# Reading a Carrier Protein's Last Strand: A Binder Design Walkthrough

Near the end of this target's chain sits a tyrosine, followed at once by two glutamates: an aromatic ring beside a patch of negative charge, on an exposed strand. The target is a phosphopantetheine-binding protein from Burkholderia, and proteins of this family carry reaction intermediates on a flexible arm. The binder is a minibinder of 79 residues.

Every structure and outcome here was computed, not measured: complexes were modelled, and binding was judged from those models.

Target sequence: GRPLPGTFEGVAAGISAAGVEPGLAAIWQALFALPAIGRHQDFFALGGDSQLGLRMLAEVREHHGIDLPLRYLYEAPTVARLAETIVRLAAPAAPDGPDDASEYEEGVIR

Starting design: SNNMIIRIGGYTLTLPPDAPPSPVYLLIFDLEAYIRIIEKYFGDDPKGKKTVKEIKKAIKRIKKRFKGKKYRVPKKLLQ

This is the structural model for those sequences.
Amino acid sequence: GRPLPGTFEGVAAGISAAGVEPGLAAIWQALFALPAIGRHQDFFALGGDSQLGLRMLAEVREHHGIDLPLRYLYEAPTVARLAETIVRLAAPAAPDGPDDASEYEEGVIR
Amino acid sequence: SNNMIIRIGGYTLTLPPDAPPSPVYLLIFDLEAYIRIIEKYFGDDPKGKKTVKEIKKAIKRIKKRFKGKKYRVPKKLLQ
Repeated sequence: GRPLPGTFEGVAAGISAAGVEPGLAAIWQALFALPAIGRHQDFFALGGDSQLGLRMLAEVREHHGIDLPLRYLYEAPTVARLAETIVRLAAPAAPDGPDDASEYEEGVIR
Repeated sequence: SNNMIIRIGGYTLTLPPDAPPSPVYLLIFDLEAYIRIIEKYFGDDPKGKKTVKEIKKAIKRIKKRFKGKKYRVPKKLLQ
């Protein structure tokens, strides 16, 4: 039988993807010196190259803690698609290791 | 429904009222980081200043809706 739907997973994926797009757009605006970036505009059609791509990925590493290989930019070269990739790679939806409290921050939203 | 609709720089963010607190905390963290990026590169641009104001307003709305909720996030996602 099918497992019950995981509402936690669906909500987390939706929130994380939606939250990543504005930040990616801001990074791309800075890199291209443009006042706006459409969610479906292609990084390379905007004039990006591999060196600019590596700079973009360094900003993603800084803000999301993920080293994306450059090939993901080639395969998902828009804000929308790259945001989906980042969420999938950053999501803790299927952790399968011992829980170490020193590796987590806990708190209350203020 | 009671979804929170947030508009930032032409993007629309939808936040369900039952969103888990840990992803909500990560969203807040990412939005705060994006303020710093925009201020660094577009701090003197009126569109950049407007976007920062929109993000700050969004953060306040999110914090108010989820105030008091407990979160637990991997530290690696905060760097």

The tyrosine is the target's Tyr104, and the glutamates are Glu105 and Glu106. In the starting model, the binder's third strand lay along this stretch, with backbone hydrogen bonds from Gly68, Lys69, Tyr71 and Val73. The binder's Arg72 formed salt bridges with target Asp99 and Glu106, and its Lys75 reached the backbone of target Ser102. The binder's first helix lay nearby, with few contacts. This design was our first baseline.

## 1. K70T and V73M

The pair K70T and V73M is worth a look, because it strongly impairs predicted binding to the target. Both positions sit on the binder's third strand. Lys70 had only grazed target Gly107 and Val108, while Val73 shared backbone hydrogen bonds with Glu105. The variant's model was too uncertain to read contacts from, so the contacts can't explain the drop. The baseline stayed.

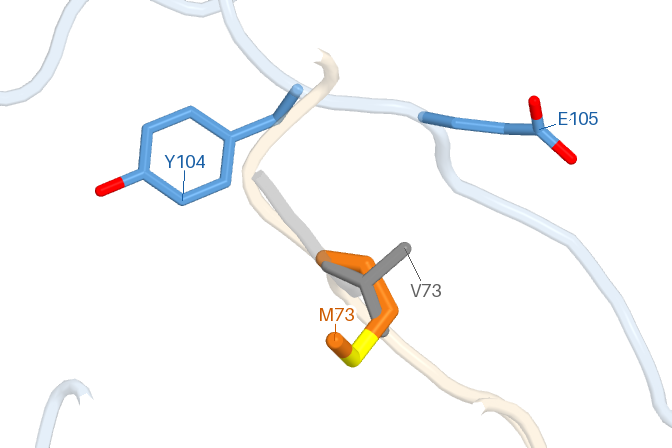
Close-up of V73M laid onto the earlier pose, with the old side chain gray, the new one orange, and target Tyr104 and Glu105 blue. Throughout, dashed lines are the polar contacts of just the one model drawn; the text counts only contacts that most of the models share.

## 2. D30R and Q79N

The D30R and Q79N variant showed reduced predicted binding to the target. Asp30, on the first helix, and Gln79, at the chain's end, had no steady contact with the target. Arg30 then only brushed Gly19, Val20, His64 and Ala90, and Asn79 only brushed His64 and Gly65. Perhaps arginine's charge found no acidic partner there. The pose also shifted, and the baseline was kept.

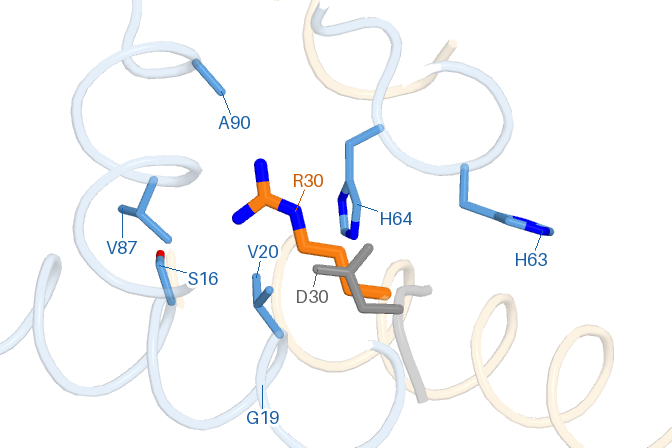
Close-up of D30R with target residues Ser16, Gly19, Val20, His63, His64, Val87 and Ala90.

## 3. L15I and R72Y

Under the L15I and R72Y changes, interaction with the target was predicted to be disfavoured. Residue 15, on the second strand, touched nothing steadily before or after. On the third strand, Arg72 gave up its salt bridges with Asp99 and Glu106, while Tyr72 still packed against Tyr104 and Glu106. A likely reason is the lost charge pairing, since tyrosine is neutral. The baseline did not move.

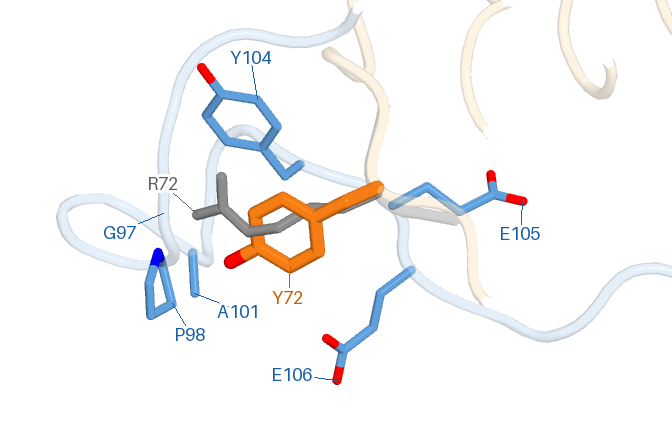
Close-up of R72Y, with the old binder laid onto the new pose, and target residues Gly97, Pro98, Ala101, Tyr104, Glu105 and Glu106.

## 4. L13Y and D30F

We computed L13Y and D30F against the baseline; the predicted outcome was strongly positive for binding. Neither position had touched the target steadily. Tyr13, on the second strand, now packed on Ala18 and hydrogen-bonded to its backbone. Phe30, on the first helix, settled against Gly19, Val20, His64 and Ile86.

The pose shifted, and Tyr25 and Tyr71 lost their hydrogen bonds to Glu105. Greasy, aromatic contact at 30 probably helped, though the two changes came together. Both were carried forward into a new baseline.

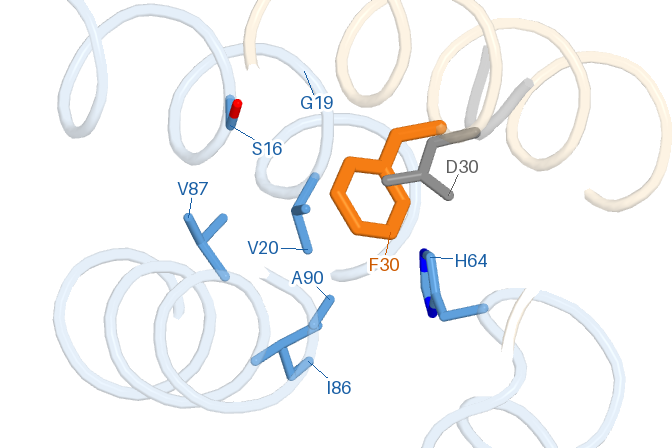
Close-up of D30F with target residues Ser16, Gly19, Val20, His64, Ile86, Val87 and Ala90.

## 5. F30A and Y71W

We scored the F30A and Y71W variant; the predicted verdict was detrimental. Ala30 kept contact with Gly19 and Val20 but no longer reached His64 or Ile86. On the third strand, Trp71 kept the backbone hydrogen bonds with Gly107 and even added contacts with Glu105 and Glu106. The smaller side chain at 30 is the likelier weakness, but this pairing can't prove it. The baseline held.

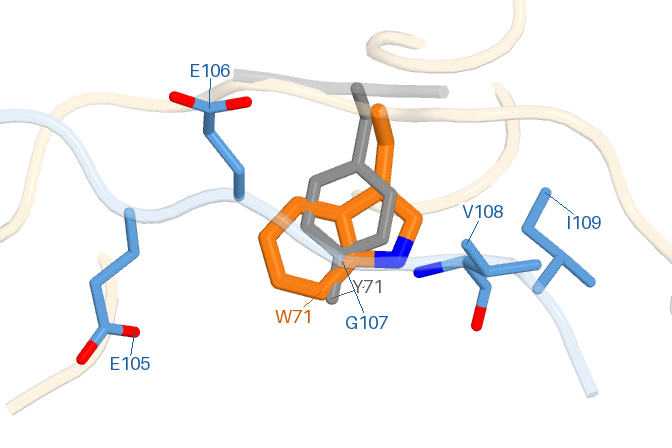
Close-up of Y71W with target residues Glu105, Glu106, Gly107, Val108 and Ile109.

## 6. F30N and Y34N

F30N with Y34N is predicted to be highly unfavorable for binding. Both sit on the first helix, where Phe30 had packed on Gly19, Val20, His64 and Ile86, and Tyr34 on Pro22 and Gly23. The variant settled into a different pose, with Asn30 near Asp67, Leu68 and Pro69, and Asn34 near Leu54, Pro69 and Leu70. Each asparagine side chain gained a hydrogen bond to target backbone, but probably not enough to replace two aromatic rings. The baseline stayed.

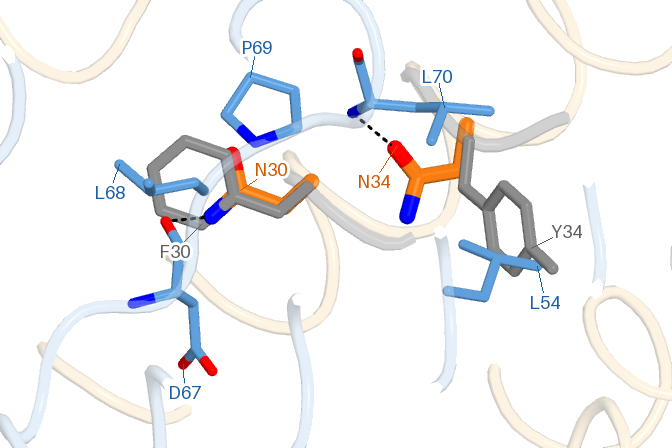
Close-up of F30N and Y34N, with the old binder laid onto the new pose, and target residues Leu54, Asp67, Leu68, Pro69 and Leu70.

## 7. Y13R and I37V

The pair Y13R and I37V is worth a look, because it doesn't move predicted binding to the target. Arg13 still packed on Ala18, but it lost the hydrogen bond to that residue's backbone and came near the target's Arg39, a like charge. On the first helix, Val37 kept Ala26, Ile27 and His63 and let go of Gly23. Valine is greasy like isoleucine, which may be why little changed. The baseline was kept.

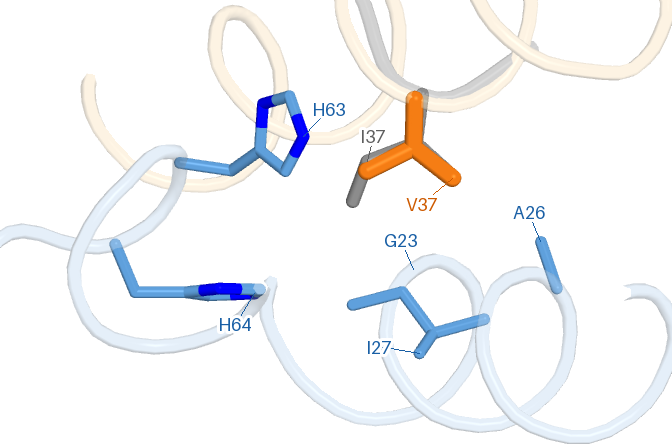
Close-up of I37V with target residues Gly23, Ala26, Ile27, His63 and His64.

## 8. L15A and P74T

The L15A and P74T variant showed reduced predicted binding to the target. In this baseline, Leu15 packed on target Ile15; Ala15 touched nothing steadily. At the end of the third strand, Pro74 had packed on Ala90, Ala91 and Tyr104, and Thr74 kept only Tyr104. The pose shifted, and Tyr13 lost its contacts with Ala18. Less greasy surface at both positions is a plausible reason. The baseline stood.

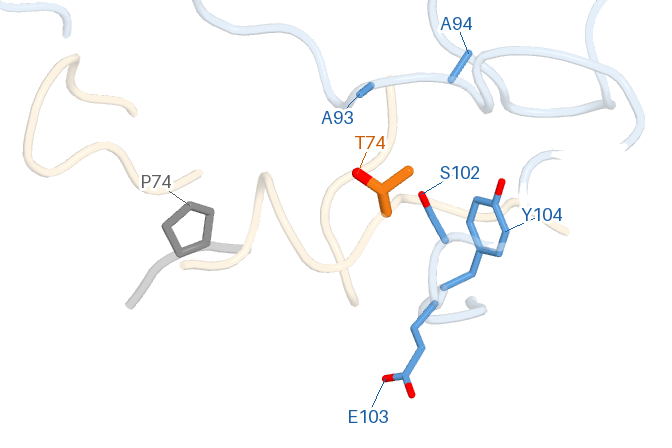
Close-up of P74T, with the old binder laid onto the new pose, and target residues Ala93, Ala94, Ser102, Glu103 and Tyr104.

## 9. K40L and L77W

Under the K40L and L77W changes, interaction with the target was predicted to be strongly disfavoured. Lys40, on the first helix, had formed salt bridges with Glu59 and Glu62; Leu40 made no steady contact. In the loop near the chain's end, Trp77 kept Ala90 and added Ile66 and Leu89. Losing a positive charge beside two glutamates is the likelier harm, though the changes weren't separated. We kept the baseline.

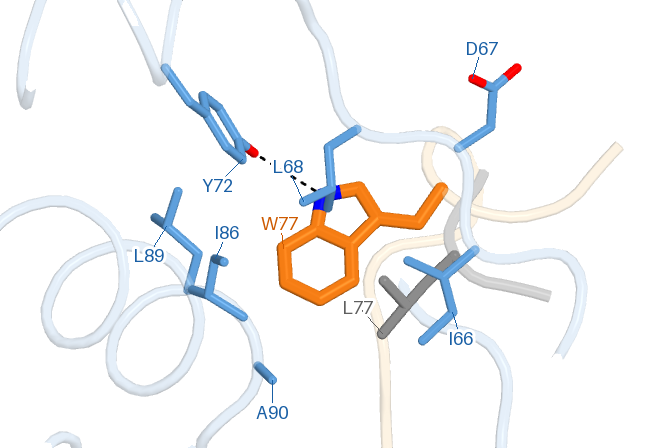
Close-up of L77W, with the old binder laid onto the new pose, and target residues Ile66, Asp67, Leu68, Tyr72, Ile86, Leu89 and Ala90.

## 10. Y13L and F30S

We computed Y13L and F30S against the baseline; the predicted outcome was strongly negative for binding. Leu13 still packed on Ala18 but lost the hydrogen bond to its backbone. Ser30 kept Gly19 and Val20, and lost His64 and Ile86. Serine is small and polar, so it probably filled this greasy spot poorly. How much residue 13 added is unknown. The baseline remained.

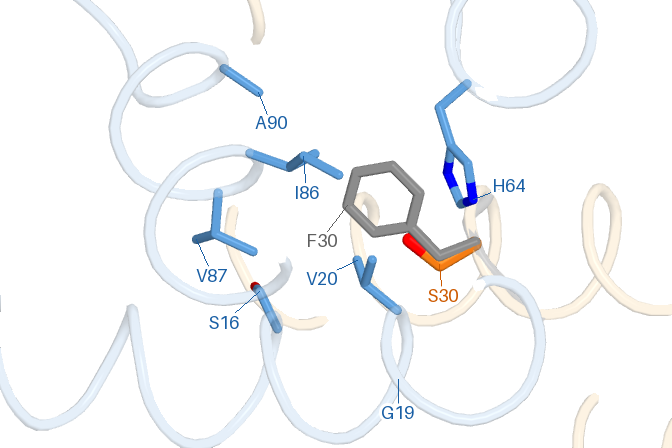
Close-up of F30S with target residues Ser16, Gly19, Val20, His64, Ile86, Val87 and Ala90.

## 11. P20Y and F30E

We scored the P20Y and F30E variant; the predicted verdict was strongly detrimental. Residue 20, in a loop, made no steady contact either way. Glu30 hydrogen-bonded to His64 but gave up Phe30's packing on Gly19, Val20 and Ile86. The pose shifted too: Tyr25 and Tyr71 regained hydrogen bonds to Glu105, while Phe29 and Ala33 lost their histidine contacts. One polar contact likely couldn't make up for the lost ring. The baseline was unchanged.

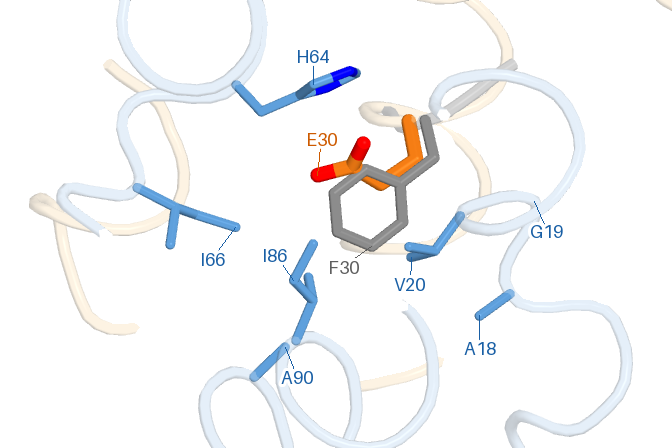
Close-up of F30E with target residues Ala18, Gly19, Val20, His64, Ile66, Ile86 and Ala90.

## 12. A33I and E39R

A33I with E39R is predicted to be favorable for binding. Both lie on the first helix. Ala33 had packed on His63 alone, and the larger Ile33 covered both His63 and His64. Residue 39 had no steady contact before or after. Added greasy surface at 33 is the simplest reading, but E39R was never tested apart from it. Both changes were carried forward, giving a new baseline.

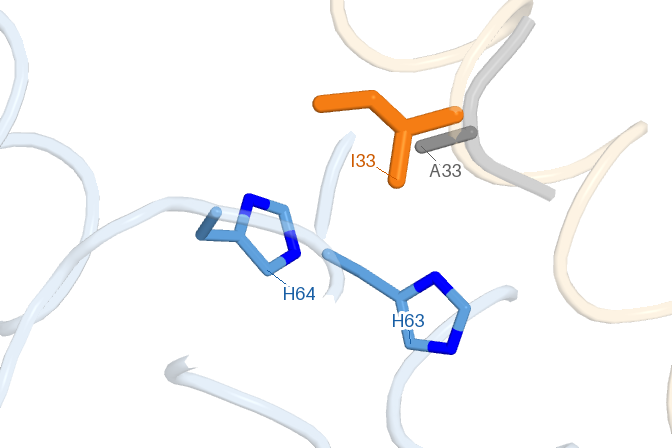
Close-up of A33I with target residues His63 and His64.

## 13. K40Y and P74G

The pair K40Y and P74G is worth a look, because it strongly impairs predicted binding to the target. Tyr40 lost the salt bridges with Glu59 and Glu62 and merely grazed Glu59 and His63. Gly74 replaced Pro74's packing on Ala91, Pro92 and Tyr104 with fleeting touches. The pose shifted, and Arg72 regained a salt bridge with Glu106. Lost charge at 40 and lost bulk at 74 may both have counted. The baseline stayed.

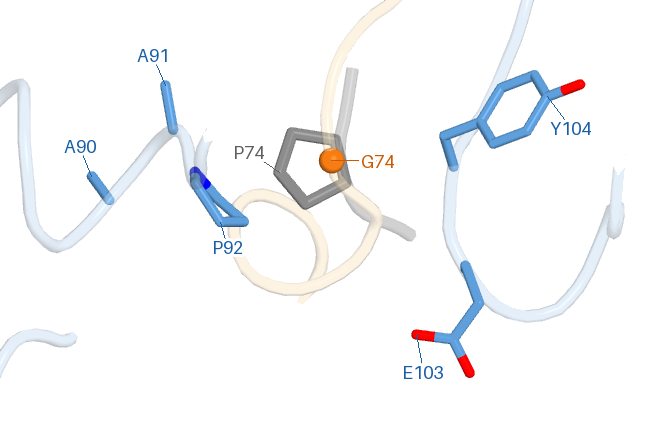
Close-up of P74G with target residues Ala90, Ala91, Pro92, Glu103 and Tyr104.

## 14. G10E and E32K

The G10E and E32K variant showed unchanged predicted binding to the target. Gly10, in a loop, had grazed Pro5; Glu10 formed a salt bridge with the target's Arg2. Residue 32, on the first helix, touched nothing steadily either way. Tyr25 lost its packing on Ile109, which may have offset the new charge pair. The baseline was retained.

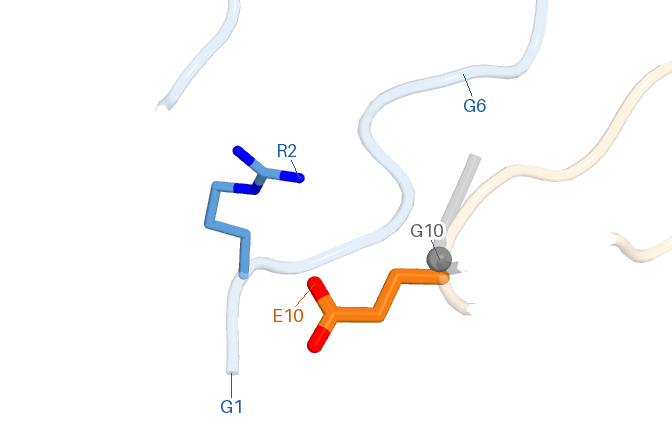
Close-up of G10E with target residues Gly1, Arg2 and Gly6.

## 15. Y34V and I37T

Under the Y34V and I37T changes, interaction with the target was predicted to be strongly disfavoured. Val34 kept Gly23 but lost Pro22. Thr37 only grazed Ile27, where Ile37 had packed on Gly23, Ile27 and His63. The pose shifted, and Phe30 lost His64. Threonine is more polar than isoleucine, which probably suits this greasy patch less well. The baseline did not change.

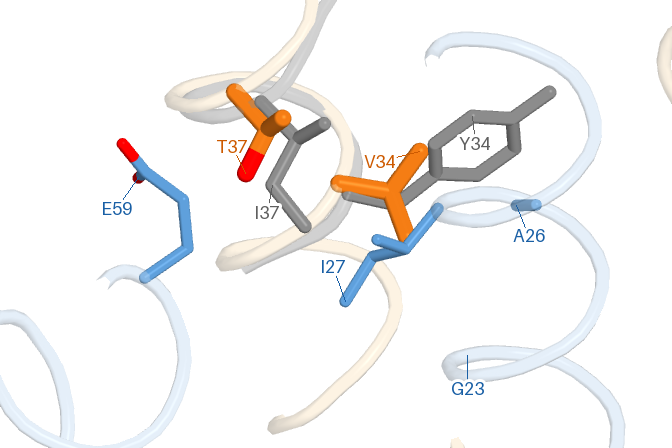
Close-up of I37T and Y34V, with the old binder laid onto the new pose, and target residues Gly23, Ala26, Ile27 and Glu59.

## 16. V24L and L26A

We computed V24L and L26A against the baseline; the predicted outcome was flat for binding. Both sit early in the first helix. Leu24 grazed Ile15 and Ile109, where Val24 had packed on Ile109. Ala26 grazed Ser16 and lost Ala91. Elsewhere, Lys63 gained packing on Ile109 and Tyr71 a hydrogen bond to Glu105, perhaps balancing the losses. We kept the baseline.

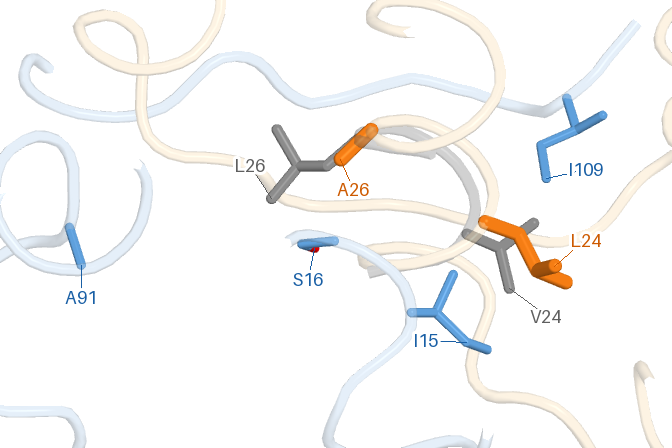
Close-up of L26A and V24L with target residues Ile15, Ser16, Ala91 and Ile109.

## 17. K40H and Y41H

We scored the K40H and Y41H variant; the predicted verdict was strongly detrimental. His40 lost both salt bridges and only grazed Glu59. Next to it, His41 kept a hydrogen bond to Glu59 and packing on Ala30, but not Tyr41's packing on Glu59. Histidine is often neutral, so it is a weaker partner for glutamate than lysine. The baseline held.

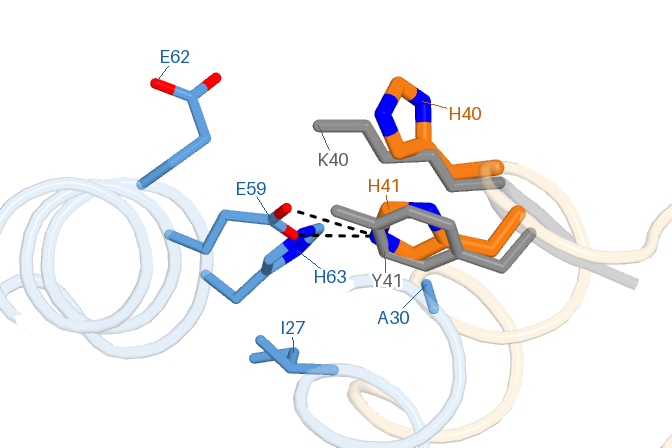
Close-up of Y41H and K40H with target residues Ile27, Ala30, Glu59, Glu62 and His63.

## 18. I33L and K75V

I33L with K75V is predicted to be highly unfavorable for binding. Leu33 kept His64 but lost His63. In the loop after the third strand, Val75 kept the backbone hydrogen bonds with Glu103, but lost the side-chain hydrogen bond to the backbone of Ser102. Valine cannot make that bond, which may explain part of the drop. The baseline stayed.

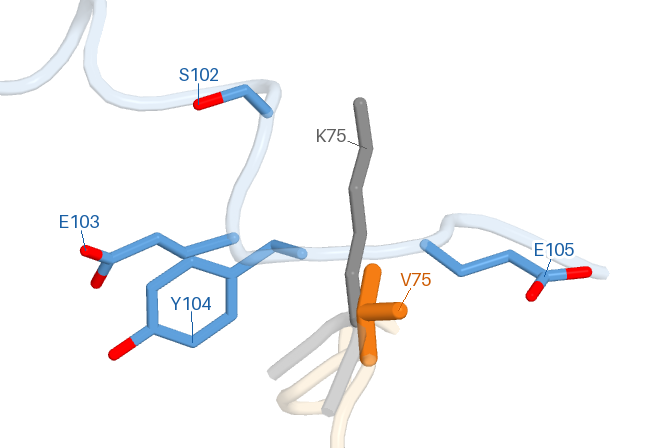
Close-up of K75V with target residues Ser102, Glu103, Tyr104 and Glu105.

## 19. K75F and L77A

The pair K75F and L77A is worth a look, because it strongly impairs predicted binding to the target. Phe75 kept the backbone hydrogen bonds with Glu103 and packing on Tyr104, but lost its hold on Ser102 and Glu105. Ala77 only grazed Ala90. Like valine, phenylalanine lacks lysine's charge and hydrogen-bonding group. The baseline stayed.

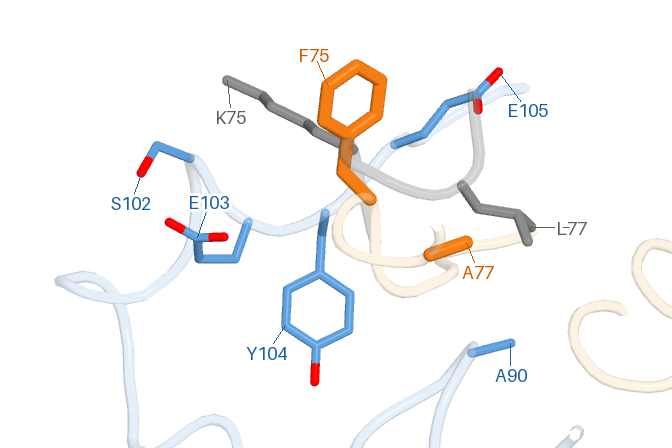
Close-up of K75F and L77A with target residues Ala90, Ser102, Glu103, Tyr104 and Glu105.

## What this target wants from a binder

The best design overall was the baseline set at step 12, the start plus L13Y, D30F, A33I and E39R. It was predicted to bind far better than the start.

Final design: SNNMIIRIGGYTYTLPPDAPPSPVYLLIFFLEIYIRIIRKYFGDDPKGKKTVKEIKKAIKRIKKRFKGKKYRVPKKLLQ

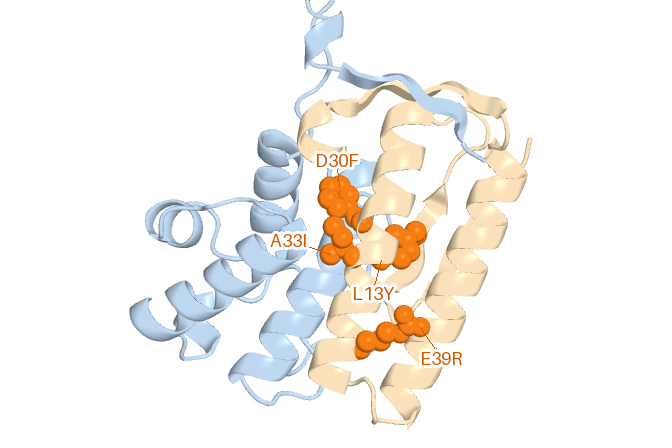
The whole final complex, with the target pale blue, the binder pale orange, and the side chains that differ from the start as orange spheres.

The predictions favor a greasy first helix. Position 30 asks for a large aromatic ring against Gly19, Val20 and His64: alanine, asparagine, serine and glutamate all fared worse, though always alongside a second change. Position 33 seems to like isoleucine over the two histidines. Position 37 wants a greasy side chain; valine passed, while threonine fell together with Y34V. Tyrosine at 34 looks worth keeping.

Charge belongs where the target offers its opposite. Lysine at 40 faces Glu59 and Glu62, and leucine, tyrosine and histidine there all came with large predicted losses. Arginine at 72 suits the acidic strand, on the evidence of one paired test.

Along that strand, the binder's backbone hydrogen bonds anchor the pose. Lysine at 75 adds a side-chain hydrogen bond to Ser102's backbone, and neither valine nor phenylalanine replaced it. Proline at 74 outdid threonine and glycine, again in paired tests.

Some positions looked forgiving: 10, 24, 26 and 32 changed at no predicted cost, as did 13 when tyrosine became arginine. What the predictions warn against is putting small or polar side chains into the greasy helix face, or removing the lysines at 40 and 75.